The starting design is an antibody Fv modelled against a pectinesterase catalytic domain-containing protein from a flowering plant.

Starting design: VH: EVQLVESGGGLVQPGGSLRLSCAASGFTSLKAETHWVRQAPGKGLEWVAGIELVDGTTYYADSVKGRFTISADTSKNTAYLQMNSLRAEDTAVYYCARRVDFPQEIREYWGQGTLVTVSS VL: DIQMTQSPSSLSASVGDRVTITCRASQDIDISLAWYQQKPGKAPKLLISWASSLQSGVPSRFSGSGSGTDFTLTISSLQPEDFATYYCQQQFRGKRTFGQGTKVEIK

Target: MSTADQSVFHRCRFDGFQDTLYAHSNRQLYRECDIIGTVDFMFGNSAVVFQNCNILPRQPMANQQNTITAQGKVDPNQNTGISIQNCTISPYGNLSSSLKTYLGRPWKNYSTTVFMHSQIGSLVHPTGWLPWTGNTAPSTIFYSEYKNVGPGSSMKDRVKWKGLRNISDKEAKKFTVKEFINGGKWISDAGVSYKSGL

A model of the two together, with the target as the first chain:
């Protein structure tokens, strides 16, 4: 569980199964990290950017499905969410052909998750996102996929949720290190290379 | 299977205090929640308090905020409701409930209830 | 706190009838609504979560619908074991509130 404001994690490996990385609160940057898990393995309510990371879903227990993110925003007035920029989503090891892997599912009413400029492997199910239960998601979530590439990046068969947004360049800039976590004011102290904008 | 057992109910005078326990056995998860729900004799259900086990985040009904405190000891798989400044209107059967979120499946388990009587 | 108003407060019905119970929230709760069943002397049982998601092991004659402020529980063909009190509960943003309940009685 990571709670410290203005935290930078550089070239770390987070290796687990369910709930691998709990980015709980405050502003965080994960740069050039490997993140390995199965169910909800990147979750919490921080303002967090994952930049140039390898996001690596692995084979879960029988009858489970993989969900990469479970963002926990409850208060619409908080500037929190999961921003995944220039990351690669690919398998960790061999995944069974029947396994379904999803970009995320909404843990809380205002769940906010953006994948941008990322390479999305074929492991990601064409519908992209999973409801927490049943067939629907809250209309208050904010999910977006912006200028991603790879065989799993097609938007053709994605869920038709009101909260899955097609965003402009201007809107996408709000999820950058510069604008989402105000990183220009604090990251330089860590001596870590990063991209401030899109 | 998850089983929940409440304890700590009894007779108490107005202004007094009581601590309820909810002992769980079986599986749990980081995103599990425990809730206390009460039911006055012949009345409907009233949610009292909730706690998220992952980080200890708590929620309270306005009717009990400031008087009741929910807590959990995950090492003992037990949740507690500390009830202070008790009033006659707090007389009820108190249930604990645990919500456990499996992939695409929510399961909710309930105890049998414990009676709290606030009377002079 | 968000207030939940159920209607009717009680109803009488025969086995095989279609039963409809409504629940209204004092503000928009999106789909964050659950339905519970309680029989005398027993703890409540969760029937439906997120307005329409049927819980495992709950018969398919139960269904839920609605979003925003207005929600409905429907029992398509009432069975003898369905005589109970039914509660809606909002689960929006961490706090919860039950409605006052609807007692379903035989005839």
């Amino acid at each position: 569980m990571s709670t410290a404001d203005q935290s930078v994690f550089h070239r770390c490996r987070f290796d687990g199964f369910q709930d691998t990385l709990y980015a709980h609160s405050n502003r965080q940057l994960y740069r050039e990290c490997d993140i390995i898990g199965t169910v909800d393995f990147m979750f919490g309510n921080s303002a967090v950017v994952f930049q140039n990371c390898n996001i690596l879903p692995r084979q879960p227990m029988a009858n489970q499905q993989n969900t990469i993110t479970a963002q926990g925003k409850v208060d619409p007035n908080q500037n929190t969410g999961i921003s995944i920029q220039n990351c690669t989503i690919s398998p960790y090891g061999n995944l069974s052909s029947s396994l379904k892997t999803y970009l995320g599912r909404p843990w809380k009413n205002y769940s906010t998750t953006v994948f941008m400029h990322s390479q999305i492997g074929s492991l990601v199910h064409p519908t992209g996102w999973l409801p927490w239960t049943g067939n629907t998601a809250p209309s208050t979530i904010f999910y977006s996929e912006y200028k991603n590439v790879g065989p799993g990046s097609s938007m053709k068969d994605r869920v038709k949720w009101k909260g899955l947004r097609n965003i402009s360049d201007k809107e996408a800039k709000k999820f950058t290190v510069k604008e989402f976590i105000n990183g220009g004011k604090w990251i330089s102290d860590a001596g870590v290379s990063y991209k401030s904008g899109l | 299977e998850v089983q929940l057992v409440e304890s700590g109910g009894g007779l108490v005078q107005p202004g007094g205090s009581l601590r309820l326990s909810c002992a769980a056995s079986g599986f749990t998860s980081l995103k599990a929640e425990t809730h206390w729900v009460r039911q006055a004799p012949g009345k409907g259900l009233e949610w009292v308090a909730g706690i998220e086990l992952v980080d200890g985040t708590t929620y309270y009904a306005d009717s009990v905020k400031g008087r009741f405190t929910i807590s959990a000891d995950t090492s003992k798989n037990t949740a507690y409701l500390q009830m202070n400044s008790l009033r006659a209107e707090d007389t009820a059967v108190y249930y604990c409930a645990r919500r456990v979120d499996f992939p695409q499946e929510i399961r909710e388990y309930w105890g049998q209830g414990t009676l709290v009587t606030v009377s002079s | 706190d968000i207030q939940m108003t159920q209607s009717p407060s009680s109803l009488s019905a025969s086995v095989g009838d279609r039963v409809t119970i409504t629940c209204r929230a004092s503000q928009d709760i999106d789909i964050s609504l659950a339905w519970y069943q309680q029989k005398p002397g027993k703890a409540p049982k969760l029937l439906i979560s997120w307005a329409s998601s049927l819980q495992s092991g709950v018969p398919s004659r139960f269904s839920g619908s609605g979003s925003g402020t207005d929600f409905t529980l429907t029992i398509s063909s009432l069975q003898p074991e369905d005589f109970a009190t039914y509660y809606c509960q909002q689960q929006f943003r961490g706090k919860r509130t039950f409605g006052q309940g609807t007692k379903v009685e035989i005839k």

Numbering is sequential along each chain. Heavy-chain K31 forms salt bridges with target D19 and D40, and heavy-chain E33 and E52 with target K108. Heavy-chain V54 sits among aromatic rings, while the light chain covers loops around target N109 and P138. All structures and binding outcomes here are computed predictions, not measurements.

## Variant 1

Q: Heavy-chain E33→A removes a CDR-H1 acid paired with target K108. Good idea or bad idea for binding?

A: Bad idea; predicted binding drops. Alanine makes no lasting contact, so the lost salt bridge is the likely cost. The starting design remains the current lead.

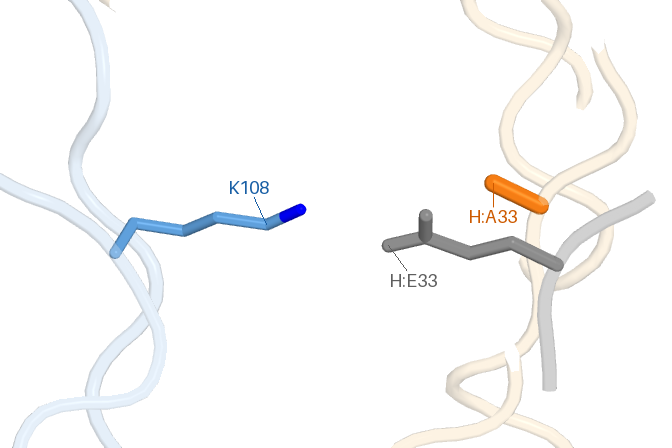
Heavy-chain E33→A beside target K108, with the old side chain gray, the new one orange and target residues blue. Dashes in these pictures mark polar contacts in a single prediction; some don't hold up in repeat predictions, and the text doesn't count them.

## Variant 2

Q: Heavy-chain S29→Y enlarges a CDR-H1 residue with no stable target contact. Could you say whether this is favourable?

A: Yes, it is predicted to be favourable, and becomes the current lead. Tyrosine grazes target Q18, while heavy-chain D101 trades target W132 for a backbone hydrogen bond to target R105. The benefit may be indirect.

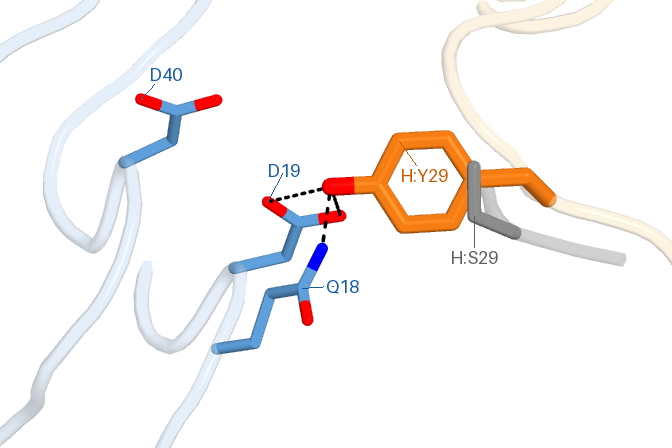
Heavy-chain S29→Y near target Q18, D19 and D40.

## Variant 3

Q: Light-chain I31 rests against target W132 and T136; light-chain S53 and G94 skim target T133 and V74, respectively. What does I31→F + S53→L + G94→T do to the strength of the complex?

A: It weakens the modelled complex, so the current lead stays. Leucine meets target G134 and threonine meets target V74, but phenylalanine only brushes target T136. The ring may fit poorly, though no mutation is isolated.

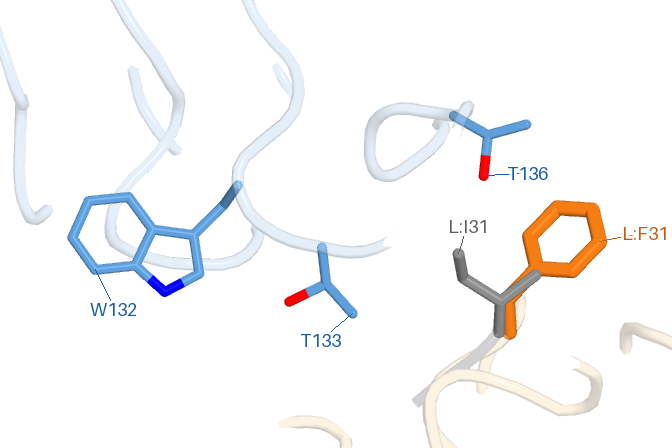
Light-chain I31→F near target W132, T133 and T136.

## Variant 4

Q: Heavy-chain F102, in CDR-H3, lightly touches target Q18 and R105. Is F102→L neutral for binding?

A: No, it is predicted to be beneficial, and joins the current lead. Leucine keeps the same faint contacts, and heavy-chain V54 regains target F43. A smaller hydrophobic side chain may let the loop settle better.

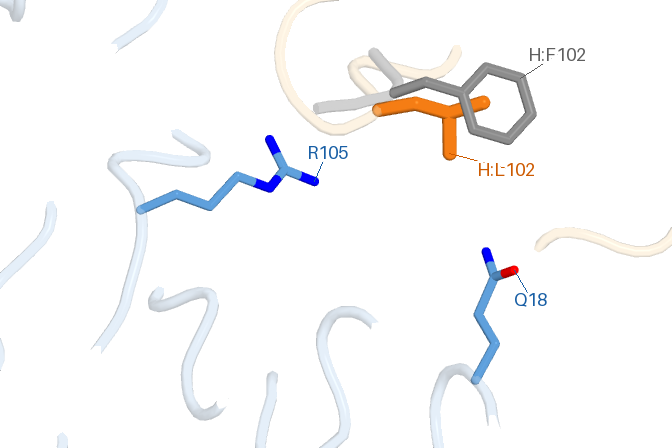
Heavy-chain F102→L beside target Q18 and R105.

## Variant 5

Q: Heavy-chain L102 skims target Q18 and R105. In CDR-L3, light-chain R93 lies against target P76 and Y110, and light-chain G94 grazes target V74. How does heavy-chain L102→D + light-chain R93→V + light-chain G94→I affect binding strength?

A: Predicted strength decreases sharply, and the current lead stands. No reliable binding arrangement emerges, so contacts cannot identify the cause.

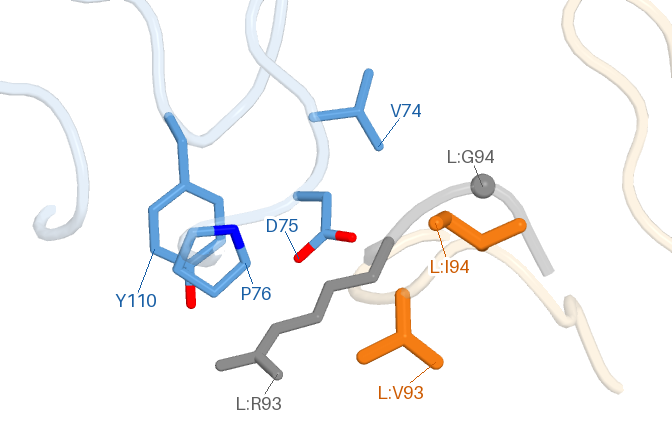
Light-chain R93→V + G94→I, overlaid on the earlier pose, near target V74, P76 and Y110.

## Variant 6

Q: Heavy-chain D55 brushes target Y22, S25 and N45, heavy-chain Y59 brushes target V74, and heavy-chain D101 has its backbone hydrogen bond to target R105. Does D55→T + Y59→R + D101→P give a better, worse or equivalent binder?

A: A much worse predicted binder, which cannot be placed reliably and is dropped. Proline might distort CDR-H3, or the shift toward positive charge might suit this site poorly.

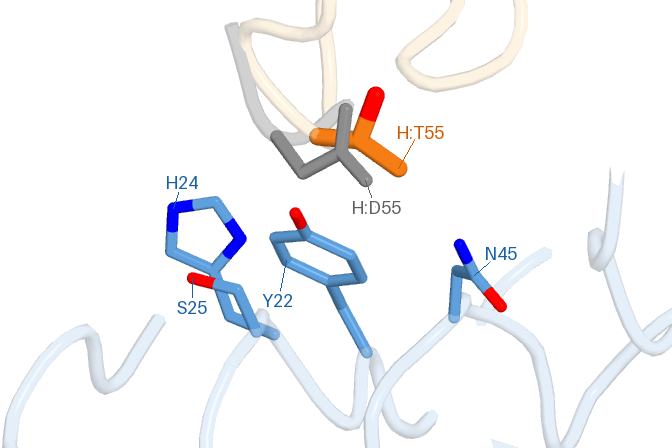
Heavy-chain D55→T, overlaid on the earlier pose, near target Y22, H24, S25 and N45.

## Variant 7

Q: Heavy-chain L30 has no steady partner, heavy-chain D101 bonds to target R105, and light-chain R93 leans on target P76 and Y110. Is heavy-chain L30→H + heavy-chain D101→M + light-chain R93→V a good idea?

A: Bad idea; computed binding falls steeply, and the current lead stays. Histidine hydrogen-bonds to target D19 and methionine meets target W132, but valine makes only glancing contacts and the pose shifts. The new contacts apparently cannot offset those lost.

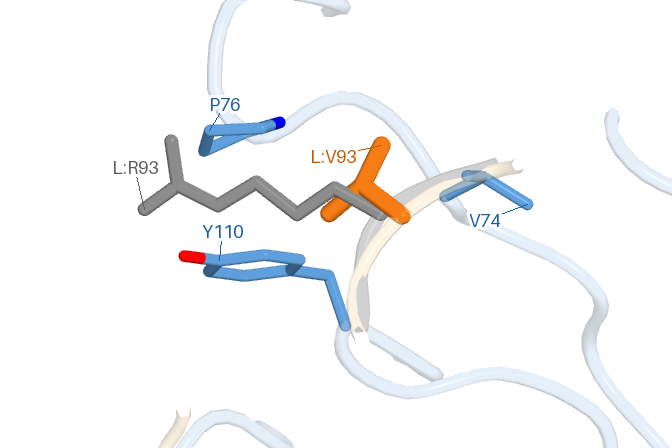
Light-chain R93→V near target V74, P76 and Y110.

## Variant 8

Q: Heavy-chain K31 pairs with target D19 and D40, heavy-chain V54 nestles against target Y22, F43 and W107, and heavy-chain P103 contacts target V39 and R105. Would K31→E + V54→F + P103→D be favourable?

A: No, it is predicted to be strongly unfavourable, and is discarded. No dependable pose emerges. Placing glutamate beside two target acids plausibly causes repulsion, although the other mutations may contribute.

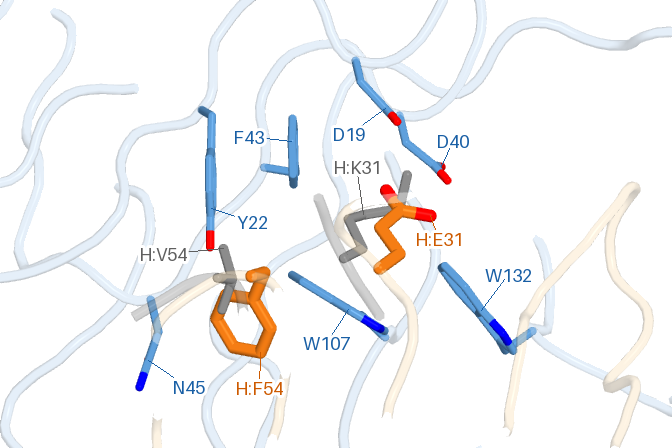
Heavy-chain V54→F + K31→E near target D19, Y22, D40, F43 and W107.

## Variant 9

Q: Heavy-chain V54 contacts target Y22, F43 and W107. Light-chain S49, in the framework, has no steady partner, and light-chain F92 rests on target N109 and T140. What does heavy-chain V54→F + light-chain S49→G + light-chain F92→I do to the complex?

A: It strengthens the modelled complex, and all three enter the current lead. Phenylalanine keeps the backbone hydrogen bond to target Y22 and the packing with Y22 and W107, exchanging target F43 for G44 and N45. Glycine has no lasting contact, and isoleucine only light ones. The ring may fill its site better, but credit cannot be separated.

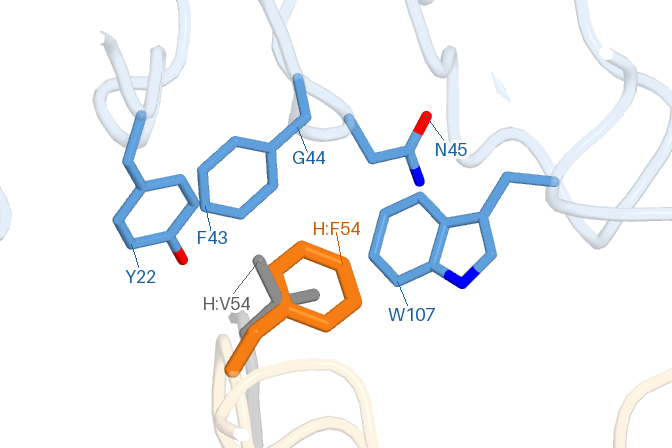
Heavy-chain V54→F among target Y22, F43, G44, N45 and W107.

## Variant 10

Q: Heavy-chain Q104 touches target L130 and hydrogen-bonds to the backbone of target P131. Light-chain D30 hydrogen-bonds to target S139, and light-chain I31 contacts target W132. Is heavy-chain Q104→I + light-chain D30→N + light-chain I31→Y neutral?

A: No, it is predicted to be highly detrimental, leaving no trustworthy pose. Isoleucine lacks glutamine's hydrogen-bonding side chain, and tyrosine may crowd its site, but neither cause is established. The current lead stays.

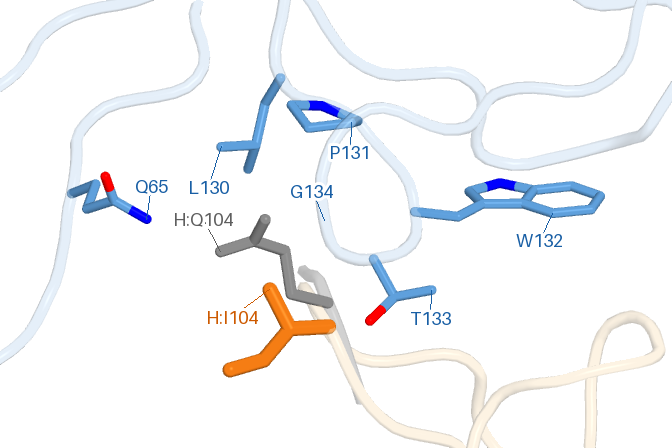
Heavy-chain Q104→I, overlaid on the earlier pose, near target L130, P131 and W132.

## Variant 11

Q: Heavy-chain L102 now only grazes target R105. What impact does L102→N have on binding strength?

A: Predicted strength decreases greatly, so leucine stays. Asparagine brushes target W132, while heavy-chain Q104 loses its bond to target P131 and light-chain I31 loses its packing on target W132. A polar residue here may unsettle CDR-H3.

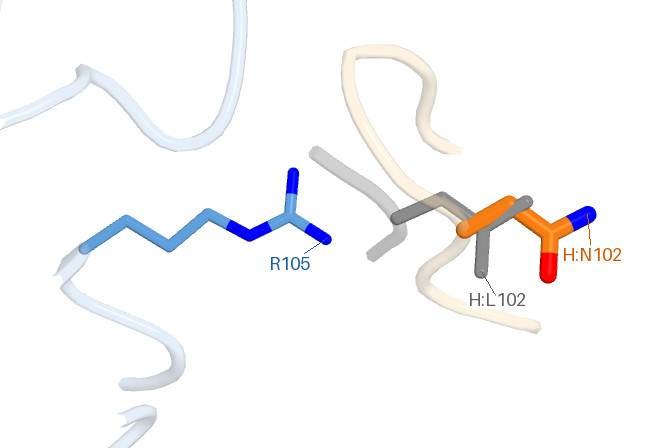
Heavy-chain L102→N beside target R105.

## Variant 12

Q: Heavy-chain E52→L replaces the CDR-H2 acid bridging to target K108. Better binder, worse binder or equivalent?

A: A far worse predicted binder, so glutamate stays. Leucine contacts target V74 and neighbouring residues gain hydrogen bonds, but these apparently cannot replace the salt bridge.

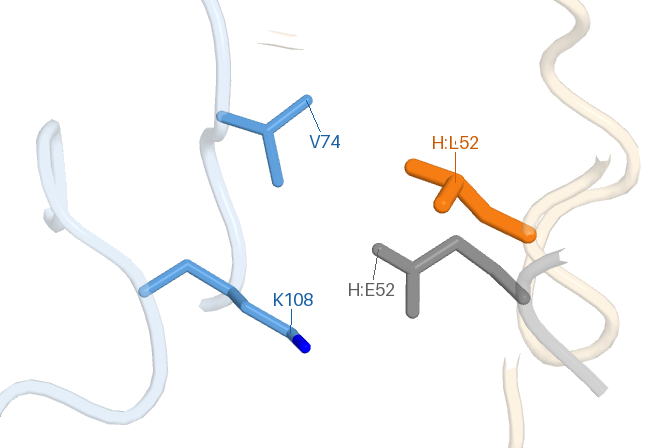
Heavy-chain E52→L near target V74 and K108.

## Variant 13

Q: Heavy-chain L102→S puts a small polar residue where leucine skims target R105. Good idea or bad idea?

A: Bad idea; predicted binding drops heavily, and the current lead is kept. Serine still skims target R105, but heavy-chain P103 loses target V39. The direct contact explains little; leucine may instead support the loop's shape.

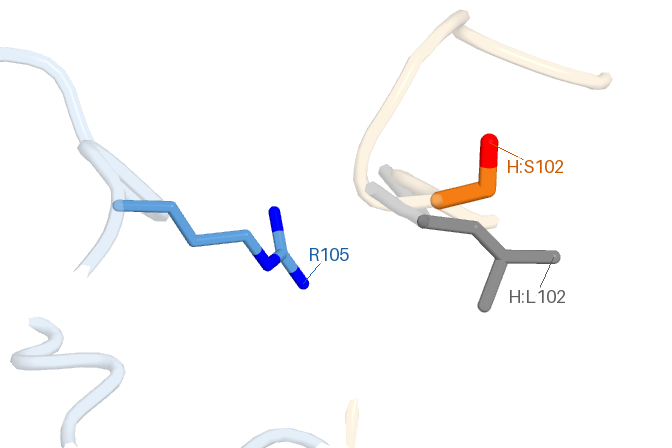
Heavy-chain L102→S beside target R105.

## Variant 14

Q: Heavy-chain L30 now rests on target F43, heavy-chain D101 bonds to target R105, and light-chain D30 engages target P138 and S139. Is heavy-chain L30→V + heavy-chain D101→N + light-chain D30→N favourable?

A: No, it is predicted to be very unfavourable, and is set aside. No credible pose emerges. These conservative-looking mutations remove two negative charges and trim a hydrophobic side chain, any of which could matter.

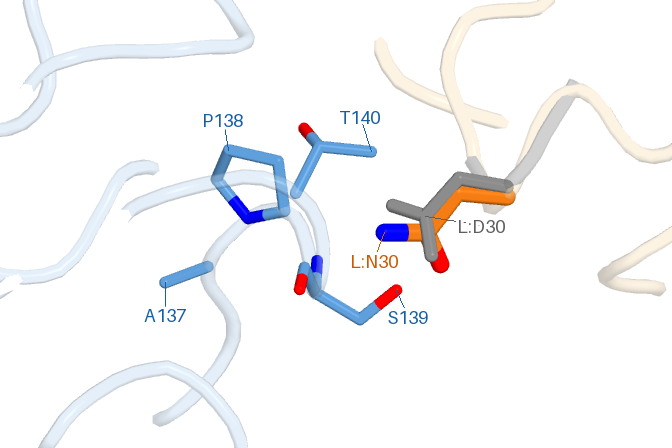
Light-chain D30→N, overlaid on the earlier pose, near target A137, P138, S139 and T140.

## The resulting design

Variant 9 is the best overall, with predicted binding far better than the start. It carries heavy-chain S29→Y + V54→F + F102→L and light-chain S49→G + F92→I.

Final design: VH: EVQLVESGGGLVQPGGSLRLSCAASGFTYLKAETHWVRQAPGKGLEWVAGIELFDGTTYYADSVKGRFTISADTSKNTAYLQMNSLRAEDTAVYYCARRVDLPQEIREYWGQGTLVTVSS VL: DIQMTQSPSSLSASVGDRVTITCRASQDIDISLAWYQQKPGKAPKLLIGWASSLQSGVPSRFSGSGSGTDFTLTISSLQPEDFATYYCQQQIRGKRTFGQGTKVEIK

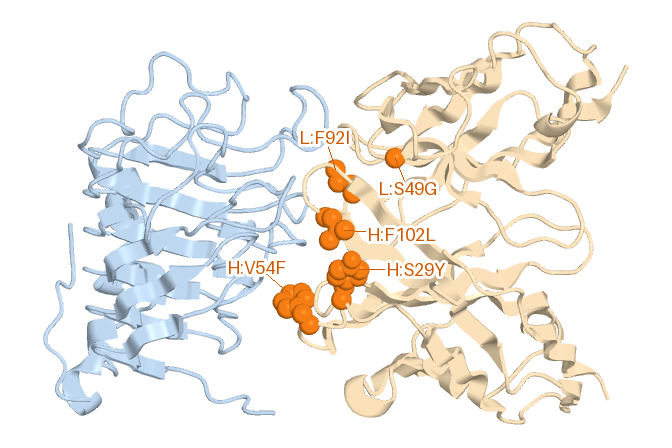
The final complex, with the target pale blue, the binder pale orange and side chains that differ from the start as orange spheres.

The predictions favour matched charges: acids at heavy-chain 33 and 52 for target K108, each supported by a single mutation, and probably lysine at heavy-chain 31 for target D19 and D40. They also favour tyrosine at heavy-chain 29 and leucine at heavy-chain 102, although both hardly touch the target. Heavy-chain 54 accommodates an aromatic ring beside target Y22 and W107.

Heavy-chain D101, P103 and Q104 and light-chain D30, I31 and R93 supply further hydrogen bonds and packing. They appear worth keeping, though they are changed only in combinations. The predictions argue against removing either acid facing target K108, making heavy-chain 102 polar and, more tentatively, placing an aromatic ring at light-chain 31.